Designing a nanobody against a Bacteroidota Rieske domain

The site on this Rieske 2Fe-2S domain-containing protein, from a Bacteroidota bacterium, mixes greasy and polar chemistry. A short helix, several strands and their loops place alanine, valine, leucine and isoleucine beside glutamates, a histidine and an arginine. A binder has to cover the nonpolar surface without stranding the polar groups that it cuts off from water. All structures and binding effects described here are computed; none is measured.

Target sequence: MFFKKETTWVKLFDSAAAVHNRVKVGHVTTIDVSGKKICLAHTTEGLFAVNDKCPHNGASLGNGFCTAEGSVVCPLHRYHFDLKTGRAKSGLGDFVQPYPIEIREDGVFVGFEKTVFTLF

Starting nanobody (VHH): QVQLQESGGGLVQPGGSLRLSCAASGFTLSTSYNRWYRQAPGEEREFVAFIYGSEGVTNYADSVKGRFTISRDNGKNTLYLQMNSLKPEDTAVYFCVATLGGYNTSWGQGTQVTVSS

Folding the sequences together gives this model.
């Protein structure tokens, strides 16, 4: 009996230029990926994706902004979530699911990981 | 193994120019997020410029905009920073930085730039 993780990669953009036109450094935006809303953040450290729903109040993180320190800031109560880990800076256990981003020759992709059960 | 090696630093007078190079090995620059950072003595590291994507999308810190140009040569897998109209406040160690596959960030050793009369 084995559990393995599978990642489904979905193209968000055909190019880095398209990303840059959509979301400038220091900004975030909401992207709908097959019914799942993610928040894409553009920082000087890179591109990051997290779940768009703020776990504190349900607000869209894509209406907020991101910081040079690598956080997204909720627009309603200014909660900060680390873009790499999804953990709230408060340390109180609030969490937003982070998603990996890949820059490829043919575009910019987001990964959705799931655990699947395999029999052999 | 991922490695970044900077070169091209040195002593230059105010108003002068320098071109920094960063040779990358173990990964491809065109599929990574590539940056220059700098650090002056007693200060925190400061973002200078980035380039990413196969088409080479760039951005600059306000303090260097119009004076510095980031570029790369994909054939040589080398990142460049052309620094023009240098000022004493540009004096720092300059670092080549690359992020590949998710959050794997590698730093070069740095190269000293000194702008002084």
């Amino acid at each position: 009996m084995f559990f393995k993780k599978e990642t489904t990669w979905v193209k968000l953009f055909d190019s880095a230029a398209a990303v840059h036109n959509r979301v400038k450094v220091g900004h975030v935006t909401t992207i709908d990926v097959s019914g799942k809303k993610i928040c894409l953040a553009h920082t000087t450290e890179g591109l990051f994706a997290v779940n768009d729903k703020c776990p504190h109040n349900g607000a869209s993180l894509g209406n907020g902004f991101c910081t040079a320190e690598g956080s997204v800031v909720c627009p309603l109560h200014r909660y900060h979530f680390d873009l790499k880990t999804g953990r709230a800076k408060s340390g109180l256990g609030d969490f937003v699911q982070p998603y990996p981003i890949e820059i490829r020759e043919d575009g910019v992709f987001v990964g959705f990981e799931k655990t699947v059960f395999t029999l052999f | 193994q991922v490695q970044l090696q900077e070169s091209g630093g040195g002593l230059v007078q105010p108003g002068g120019s320098l071109r920094l190079s960063c040779a990358a090995s173990g990964f491809t620059l065109s599929t990574s997020y590539n940056r220059w950072y700098r650090q002056a003595p007693g200060e925190e590291r400061e973002f200078v410029a980035f380039i990413y994507g196969s088409e080479g999308v760039t951005n600059y810190a306000d303090s260097v905009k119009g004076r510095f140009t980031i570029s790369r040569d994909n054939g040589k897998n080398t990142l460049y920073l052309q620094m023009n109209s240098l000022k004493p406040e540009d004096t720092a160690v300059y670092f080549c930085v690359a992020t590949l596959g998710g959050y794997n960030t590698s730093w070069g050793q740095g190269t000293q730039v000194t702008v002084s009369s």

Residues are numbered sequentially along each chain, without an antibody numbering scheme. Each step makes two mutations in the baseline, the best design so far, and is compared with it. Mutations are carried forward only when they improve on the baseline.

Step 1. Mutations G53R and N59L. Predicted outcome: a large loss of affinity. Both lie in CDR2, where Gly53 grazes the target's Ala16 and Ile103, and Asn59 grazes its His20 and Val25. The variant has no reliable bound structure. Arginine may be too bulky for a place that glycine fills with backbone alone, though the leucine could also be responsible.

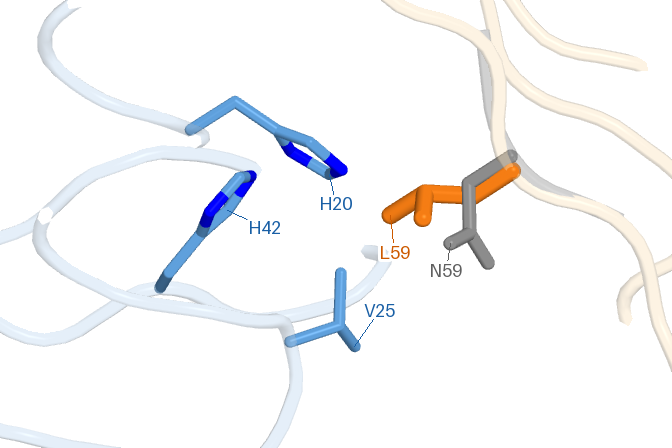
N59L laid onto the baseline pose near target His20, Val25 and His42, with the old side chain gray, the new one orange and target residues blue. Dashes in these pictures mark polar contacts in a single prediction; the text counts only contacts that most of the models share.

Step 2. If Y33D and V57Y are introduced, binding is predicted to weaken sharply. Tyr33, in CDR1, hydrogen-bonds to the target's His42 and Thr43 backbone and lies against its Glu45, Gly46 and Ile103. Val57, in CDR2, covers target Ala16, Ala17 and His20. No dependable complex emerges. Aspartate would remove the ring and bring negative charge near target Glu45, while tyrosine may crowd the helix.

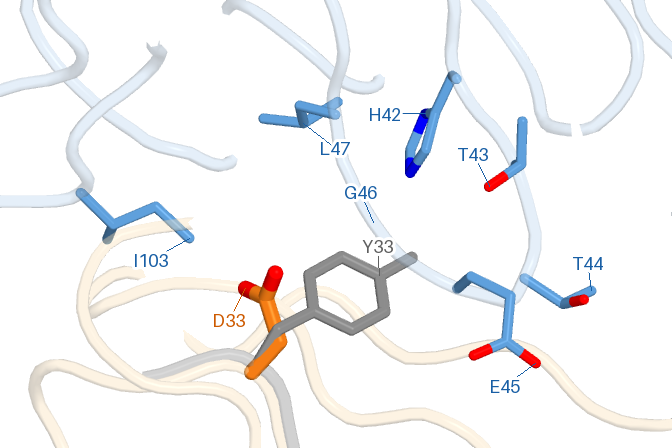
Y33D laid onto the baseline pose beside target His42, Thr43, Glu45 and Ile103.

Step 3. It would seem that Y33H with F50Y leaves predicted affinity much lower. Phe50, in CDR2, rests on the target's Val25 and Thr44, and the variant cannot be placed with confidence. Histidine keeps a ring at binder position 33 but probably lacks tyrosine's reach. The added hydroxyl at position 50 may also need a partner that is not available.

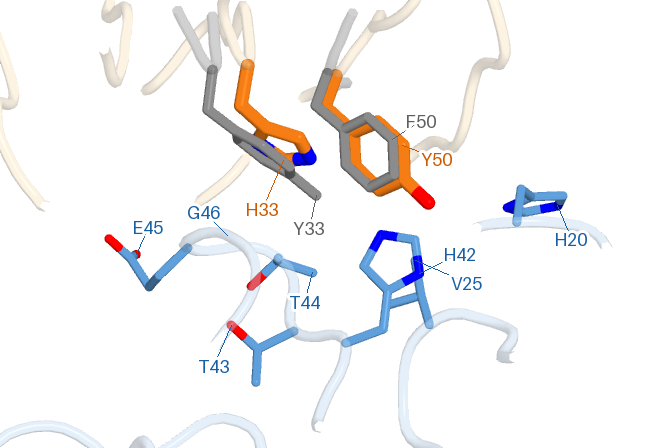
Y33H and F50Y with target Val25, His42, Thr43, Thr44 and Glu45.

Step 4. Mutations L100Y and Y103G. Predicted outcome: a gain of affinity. Both are in CDR3, and neither leucine nor tyrosine at position 100 makes lasting contact with the target. Tyr103 lies against target Phe48 and Lys84, whereas Gly103 only brushes target Ile101. Elsewhere, the binder's Tyr33 gains packing against target His42. Shedding a ring may let the binder settle better, but the contacts do not show which mutation helps. Both enter the baseline.

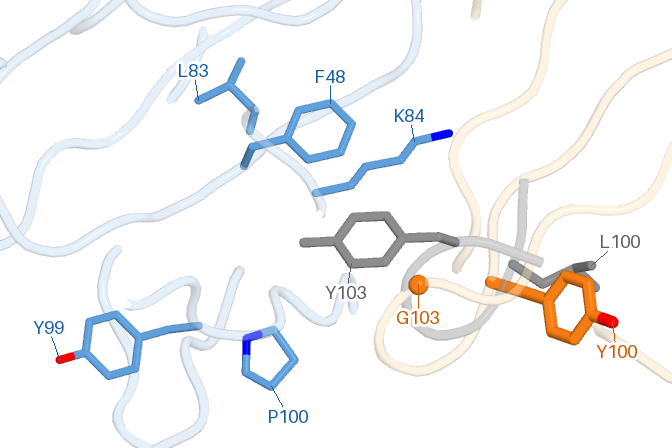
Y103G and L100Y with target Phe48, Leu83, Lys84, Tyr99 and Pro100.

Step 5. With Y52K and G101S in the binder, binding is expected to weaken greatly. Tyr52, in CDR2, sits against the target's Ala16, His42 and Ile103, while Gly101, in CDR3, skims its Ile101 and Glu102. The variant finds no convincing binding position. Lysine plausibly suits this largely nonpolar patch poorly, since it trades a flat ring for a charge that prefers water.

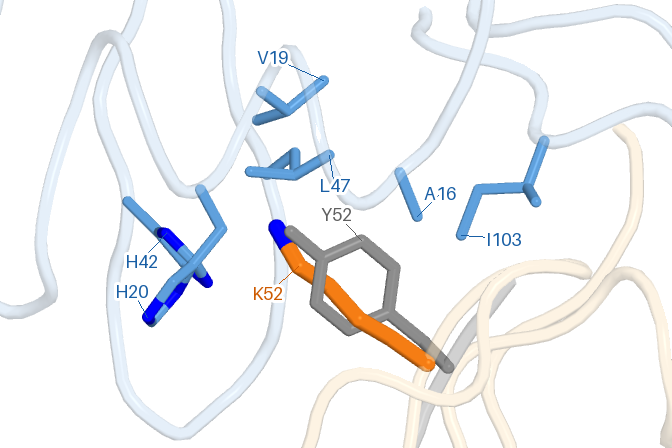
Y52K laid onto the baseline pose near target Ala16, His42, Leu47 and Ile103.

Step 6. T31D with S54N appears to leave computed affinity far lower. Thr31, in CDR1, contacts the target's Arg104 and Glu105, and Ser54, in CDR2, lightly touches the same glutamate. How the variant would sit is uncertain. Aspartate could in principle pair with the arginine, but repulsion from the glutamate may outweigh that, and the larger asparagine may not fit.

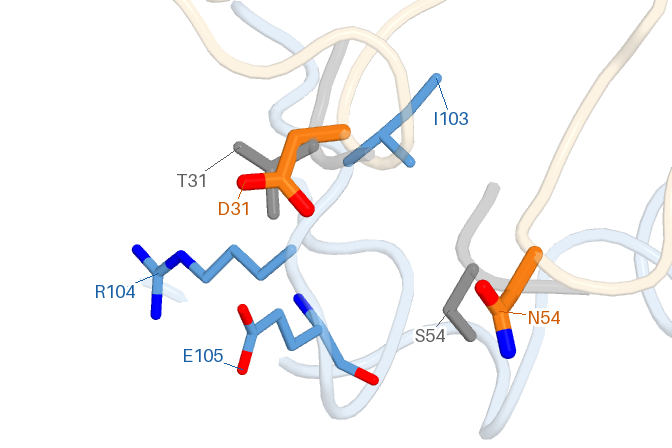
T31D and S54N beside target Ile103, Arg104 and Glu105.

Step 7. Mutations Y52F and G101R. Predicted outcome: a loss of affinity. The binder's Phe52 keeps contact with target Ala16 and His42 but loses Ile103. Its Arg101 lies against target Glu102 and Arg104, forming a salt bridge with the first while approaching the like charge of the second. Repulsion and lost packing may offset the new ion pair, so the salt bridge does not secure an improvement.

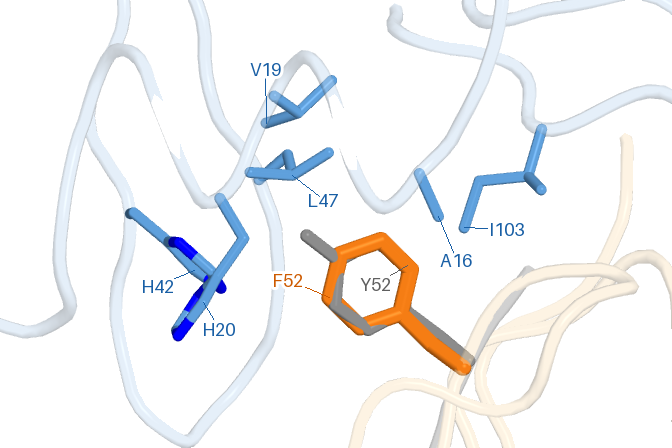
Y52F among target Ala16, His42, Leu47 and Ile103.

Step 8. If Y33W and F50R are introduced, modelled binding becomes much weaker. No trustworthy complex is obtained. Tryptophan is wider than the binder's Tyr33 and lacks its hydroxyl, so it probably cannot reproduce the bonds to target His42 and Thr43. Arginine, meanwhile, puts a charge where the binder's Phe50 covers target Val25 and Thr44.

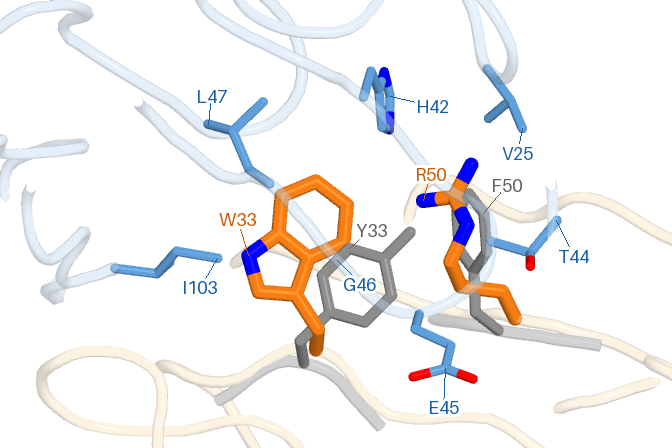
Y33W and F50R with target Val25, His42, Thr44, Glu45 and Ile103.

Step 9. It would seem that S32T with G103K lowers predicted affinity a great deal. Ser32, in CDR1, just reaches target Ile103, and the binder's Gly103 just reaches target Ile101. The variant has no well-defined bound position, which such light contacts do little to explain. Added bulk could disturb either loop, and lysine may bring positive charge near target Lys84.

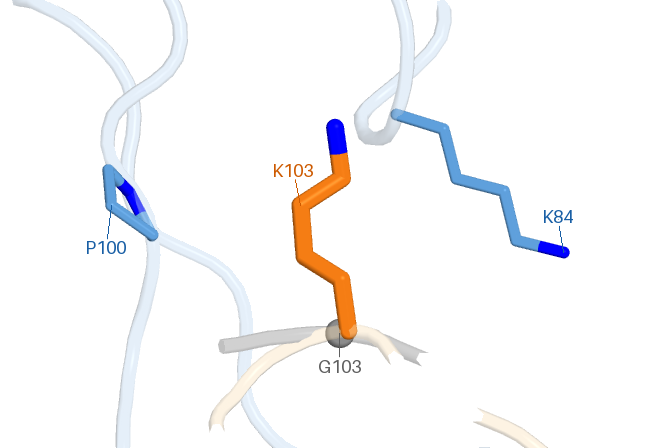
G103K near target Lys84 and Pro100.

Step 10. Mutations Y33D and G102T. Predicted outcome: a large loss of affinity. Gly102, in CDR3, passes lightly over the target's Trp9, Pro100, Ile101 and Glu102, where a branched threonine might be cramped. No reliable structure is available to check this. Y33D recurs from step 2 with a different partner and a similar result, strengthening the suspicion that the binder needs Tyr33's ring and hydrogen bonds.

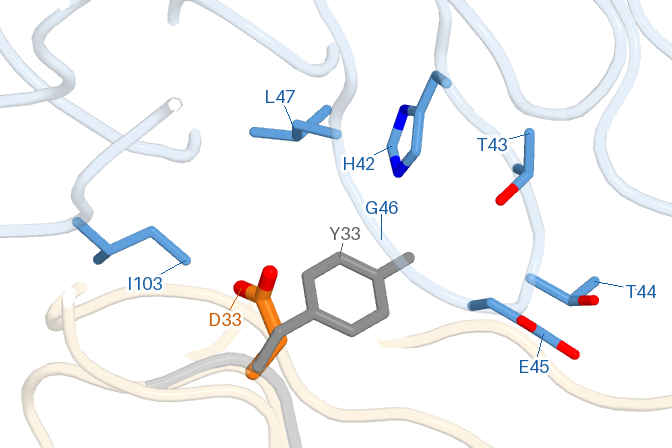
Y33D laid onto the baseline pose near target His42, Thr43, Gly46 and Ile103.

Step 11. Introducing G53I and E55F is predicted to weaken binding severely. Glu55, in CDR2, touches the target's Ala16 and Ala17 and hydrogen-bonds to their backbone. Exposed amides at the start of a helix suit a carboxylate, and phenylalanine cannot make those bonds. The variant's placement is unresolved, and, as in step 1, a bulky replacement for binder Gly53 may contribute.

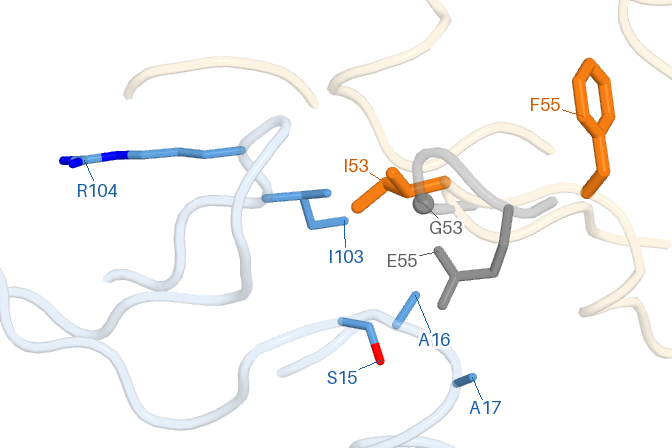
E55F and G53I laid onto the baseline pose by target Ser15, Ala16, Ala17 and Ile103.

Step 12. Y52W with G101A seems to leave modelled affinity lower. The binder's Trp52 keeps target Ala16 and Ile103 and reaches Val19, Leu47 and Val108, but leaves His42. Binder Ala101 makes no lasting contact. Elsewhere, the binder's Tyr33 loses its bond and packing with target His42, and Arg35, in CDR1, loses its bond to the target's Glu45 backbone. The larger ring may gain nonpolar contact at the cost of displacing its neighbours.

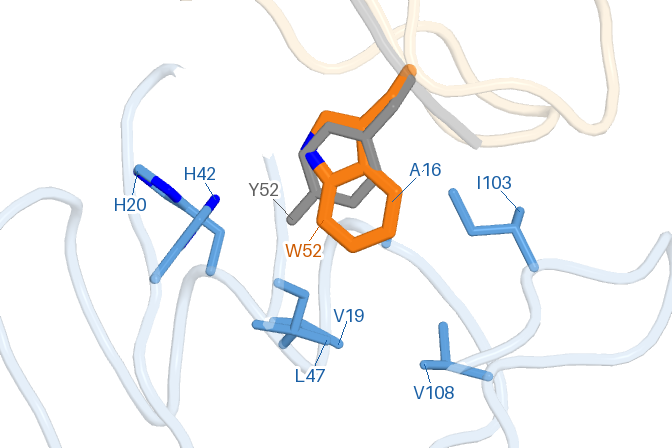
Y52W among target Ala16, Val19, His42, Leu47, Ile103 and Val108.

Step 13. Mutations S30P and S32Y. Predicted outcome: a steep loss of affinity. Ser30, in CDR1, hydrogen-bonds to the target's Glu105. Proline has no donor to offer and restricts the backbone, while tyrosine greatly enlarges binder position 32 beside target Ile103. Either could explain why no credible complex is found.

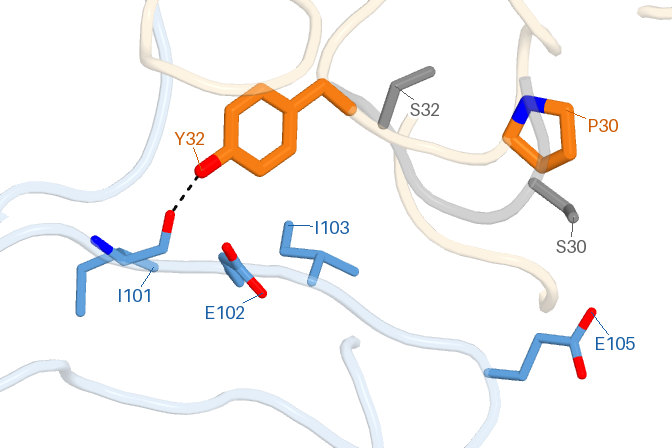
S32Y and S30P near target Ile101, Glu102, Ile103 and Glu105.

Step 14. If Y52Q and G103Y are introduced, binding is expected to weaken considerably. The variant cannot be positioned reliably. G103Y restores a residue that the starting design accommodates, so suspicion falls more on glutamine, which removes the binder's ring from target Ala16, His42 and Ile103. Both nonaromatic replacements for Tyr52 accompany larger predicted losses than the aromatic ones.

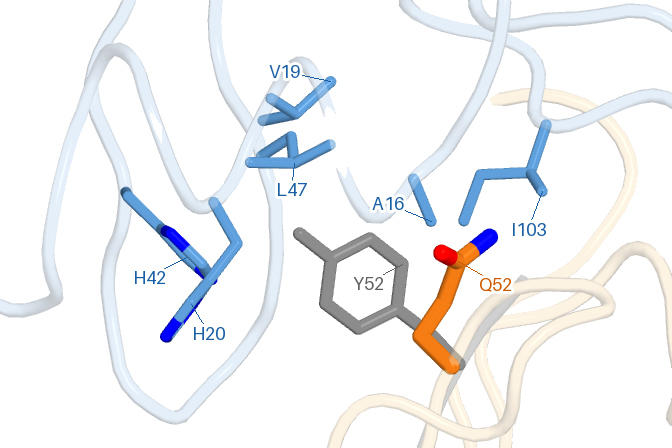
Y52Q laid onto the baseline pose near target Ala16, His42, Leu47 and Ile103.

Step 15. It would seem that E55D with G102S leaves predicted affinity higher. The binder's Asp55 keeps both backbone bonds to target Ala16 and Ala17, but now packs only against Ala16. Binder Ser102 makes the same light contacts as glycine. Target His42 switches its hydrogen bond from the binder's Tyr33, which also stops packing against it, to Tyr52, which now reaches target Leu47. Binder Ser54 gains a bond to the target's Glu105 backbone, and Val57 loses target His20. The shorter acid may draw CDR2 into a better fit, though its effect is not separated from the serine's. Both join the baseline.

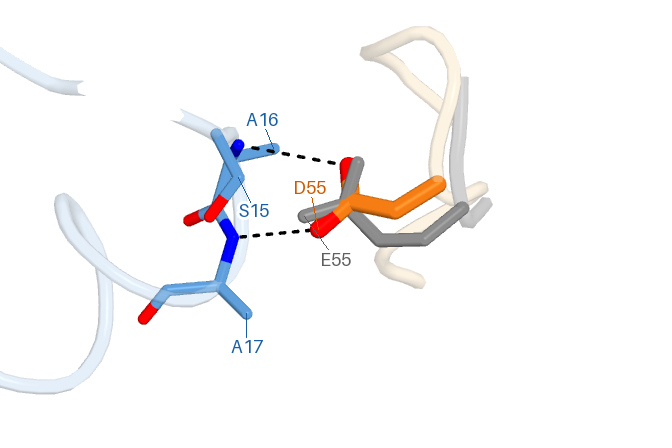
E55D beside target Ser15, Ala16 and Ala17.

Step 16. Mutations S32K and N59L. Predicted outcome: a large loss of affinity. The binder's Ser32 and Asn59 only graze target Ile103 and Val25, respectively, yet the variant has no dependable bound structure. Every larger residue tried at position 32 accompanies this result, suggesting limited room. N59L also appears in step 1, however, and could be harmful itself.

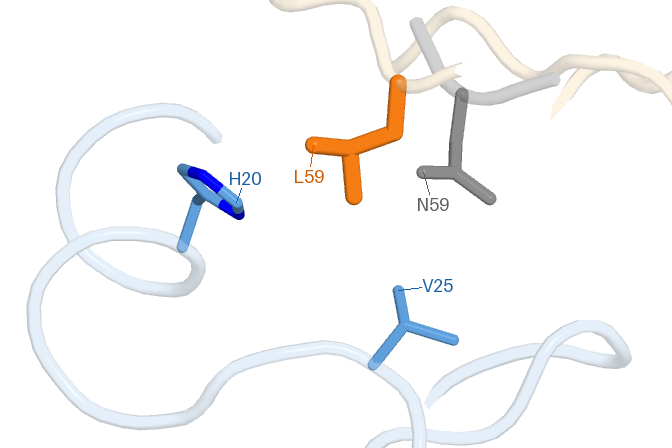
N59L near target His20 and Val25.

Step 17. With D55E and G101R introduced, binding is predicted to weaken. The binder's Glu55 keeps the two backbone bonds and regains packing against target Ala17, while Arg101 only brushes target Glu102, with no salt bridge. Target His42 returns to binder Tyr33. Binder Tyr52 gives up that hydrogen bond and target Leu47, bonding to the Ala16 backbone instead, and binder Phe50 loses target Thr44. This partial reversal of step 15 suggests that the acid's length matters, but G101R also accompanies a predicted loss in step 7.

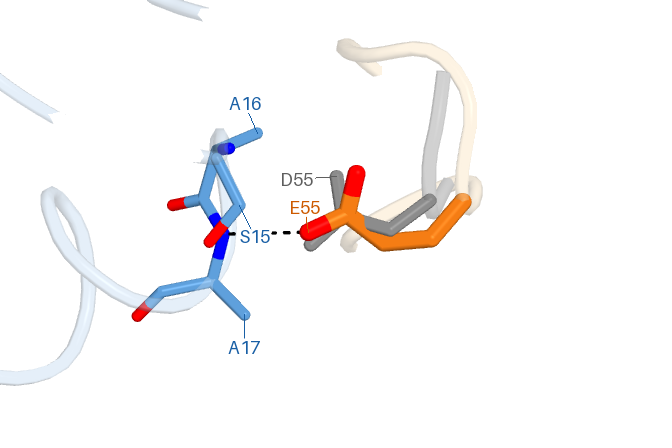
D55E beside target Ser15, Ala16 and Ala17.

The best design is that of step 15, carrying E55D, L100Y, G102S and Y103G. It is predicted to bind far better than the start, with moderate confidence in its modelled interface.

Final sequence: QVQLQESGGGLVQPGGSLRLSCAASGFTLSTSYNRWYRQAPGEEREFVAFIYGSDGVTNYADSVKGRFTISRDNGKNTLYLQMNSLKPEDTAVYFCVATYGSGNTSWGQGTQVTVSS

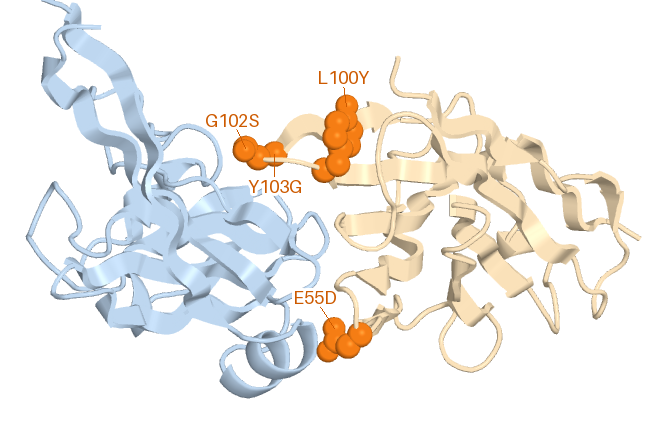
The final complex, with the target pale blue, the binder pale orange and side chains that differ from the start as orange spheres.

The predictions favor an interface carried by CDR1, CDR2 and nearby framework, although paired mutations make each single-position preference an inference. The binder's Tyr33 bonds to the target's Thr43 backbone and covers the following loop and Ile103. Its Tyr52 lies among target Ala16, Leu47 and Ile103 and bonds to His42. A short acid at binder position 55 meets the backbone of target Ala16 and Ala17, with Val57 packed alongside. Binder Phe47 and Phe50 cover target Thr44, Phe50 also covers Val25, and Arg35 rests against target Glu45. Small hydroxyl-bearing residues at binder positions 30, 31 and 54 suit the surface around target Glu105.

In CDR3, the predictions favor glycine at 101 and 103 and accommodate serine at 102. They disfavor replacing Tyr33 or Tyr52, even with other rings, enlarging binder positions 32 or 53, and adding a charge where the target presents nonpolar surface or a like charge.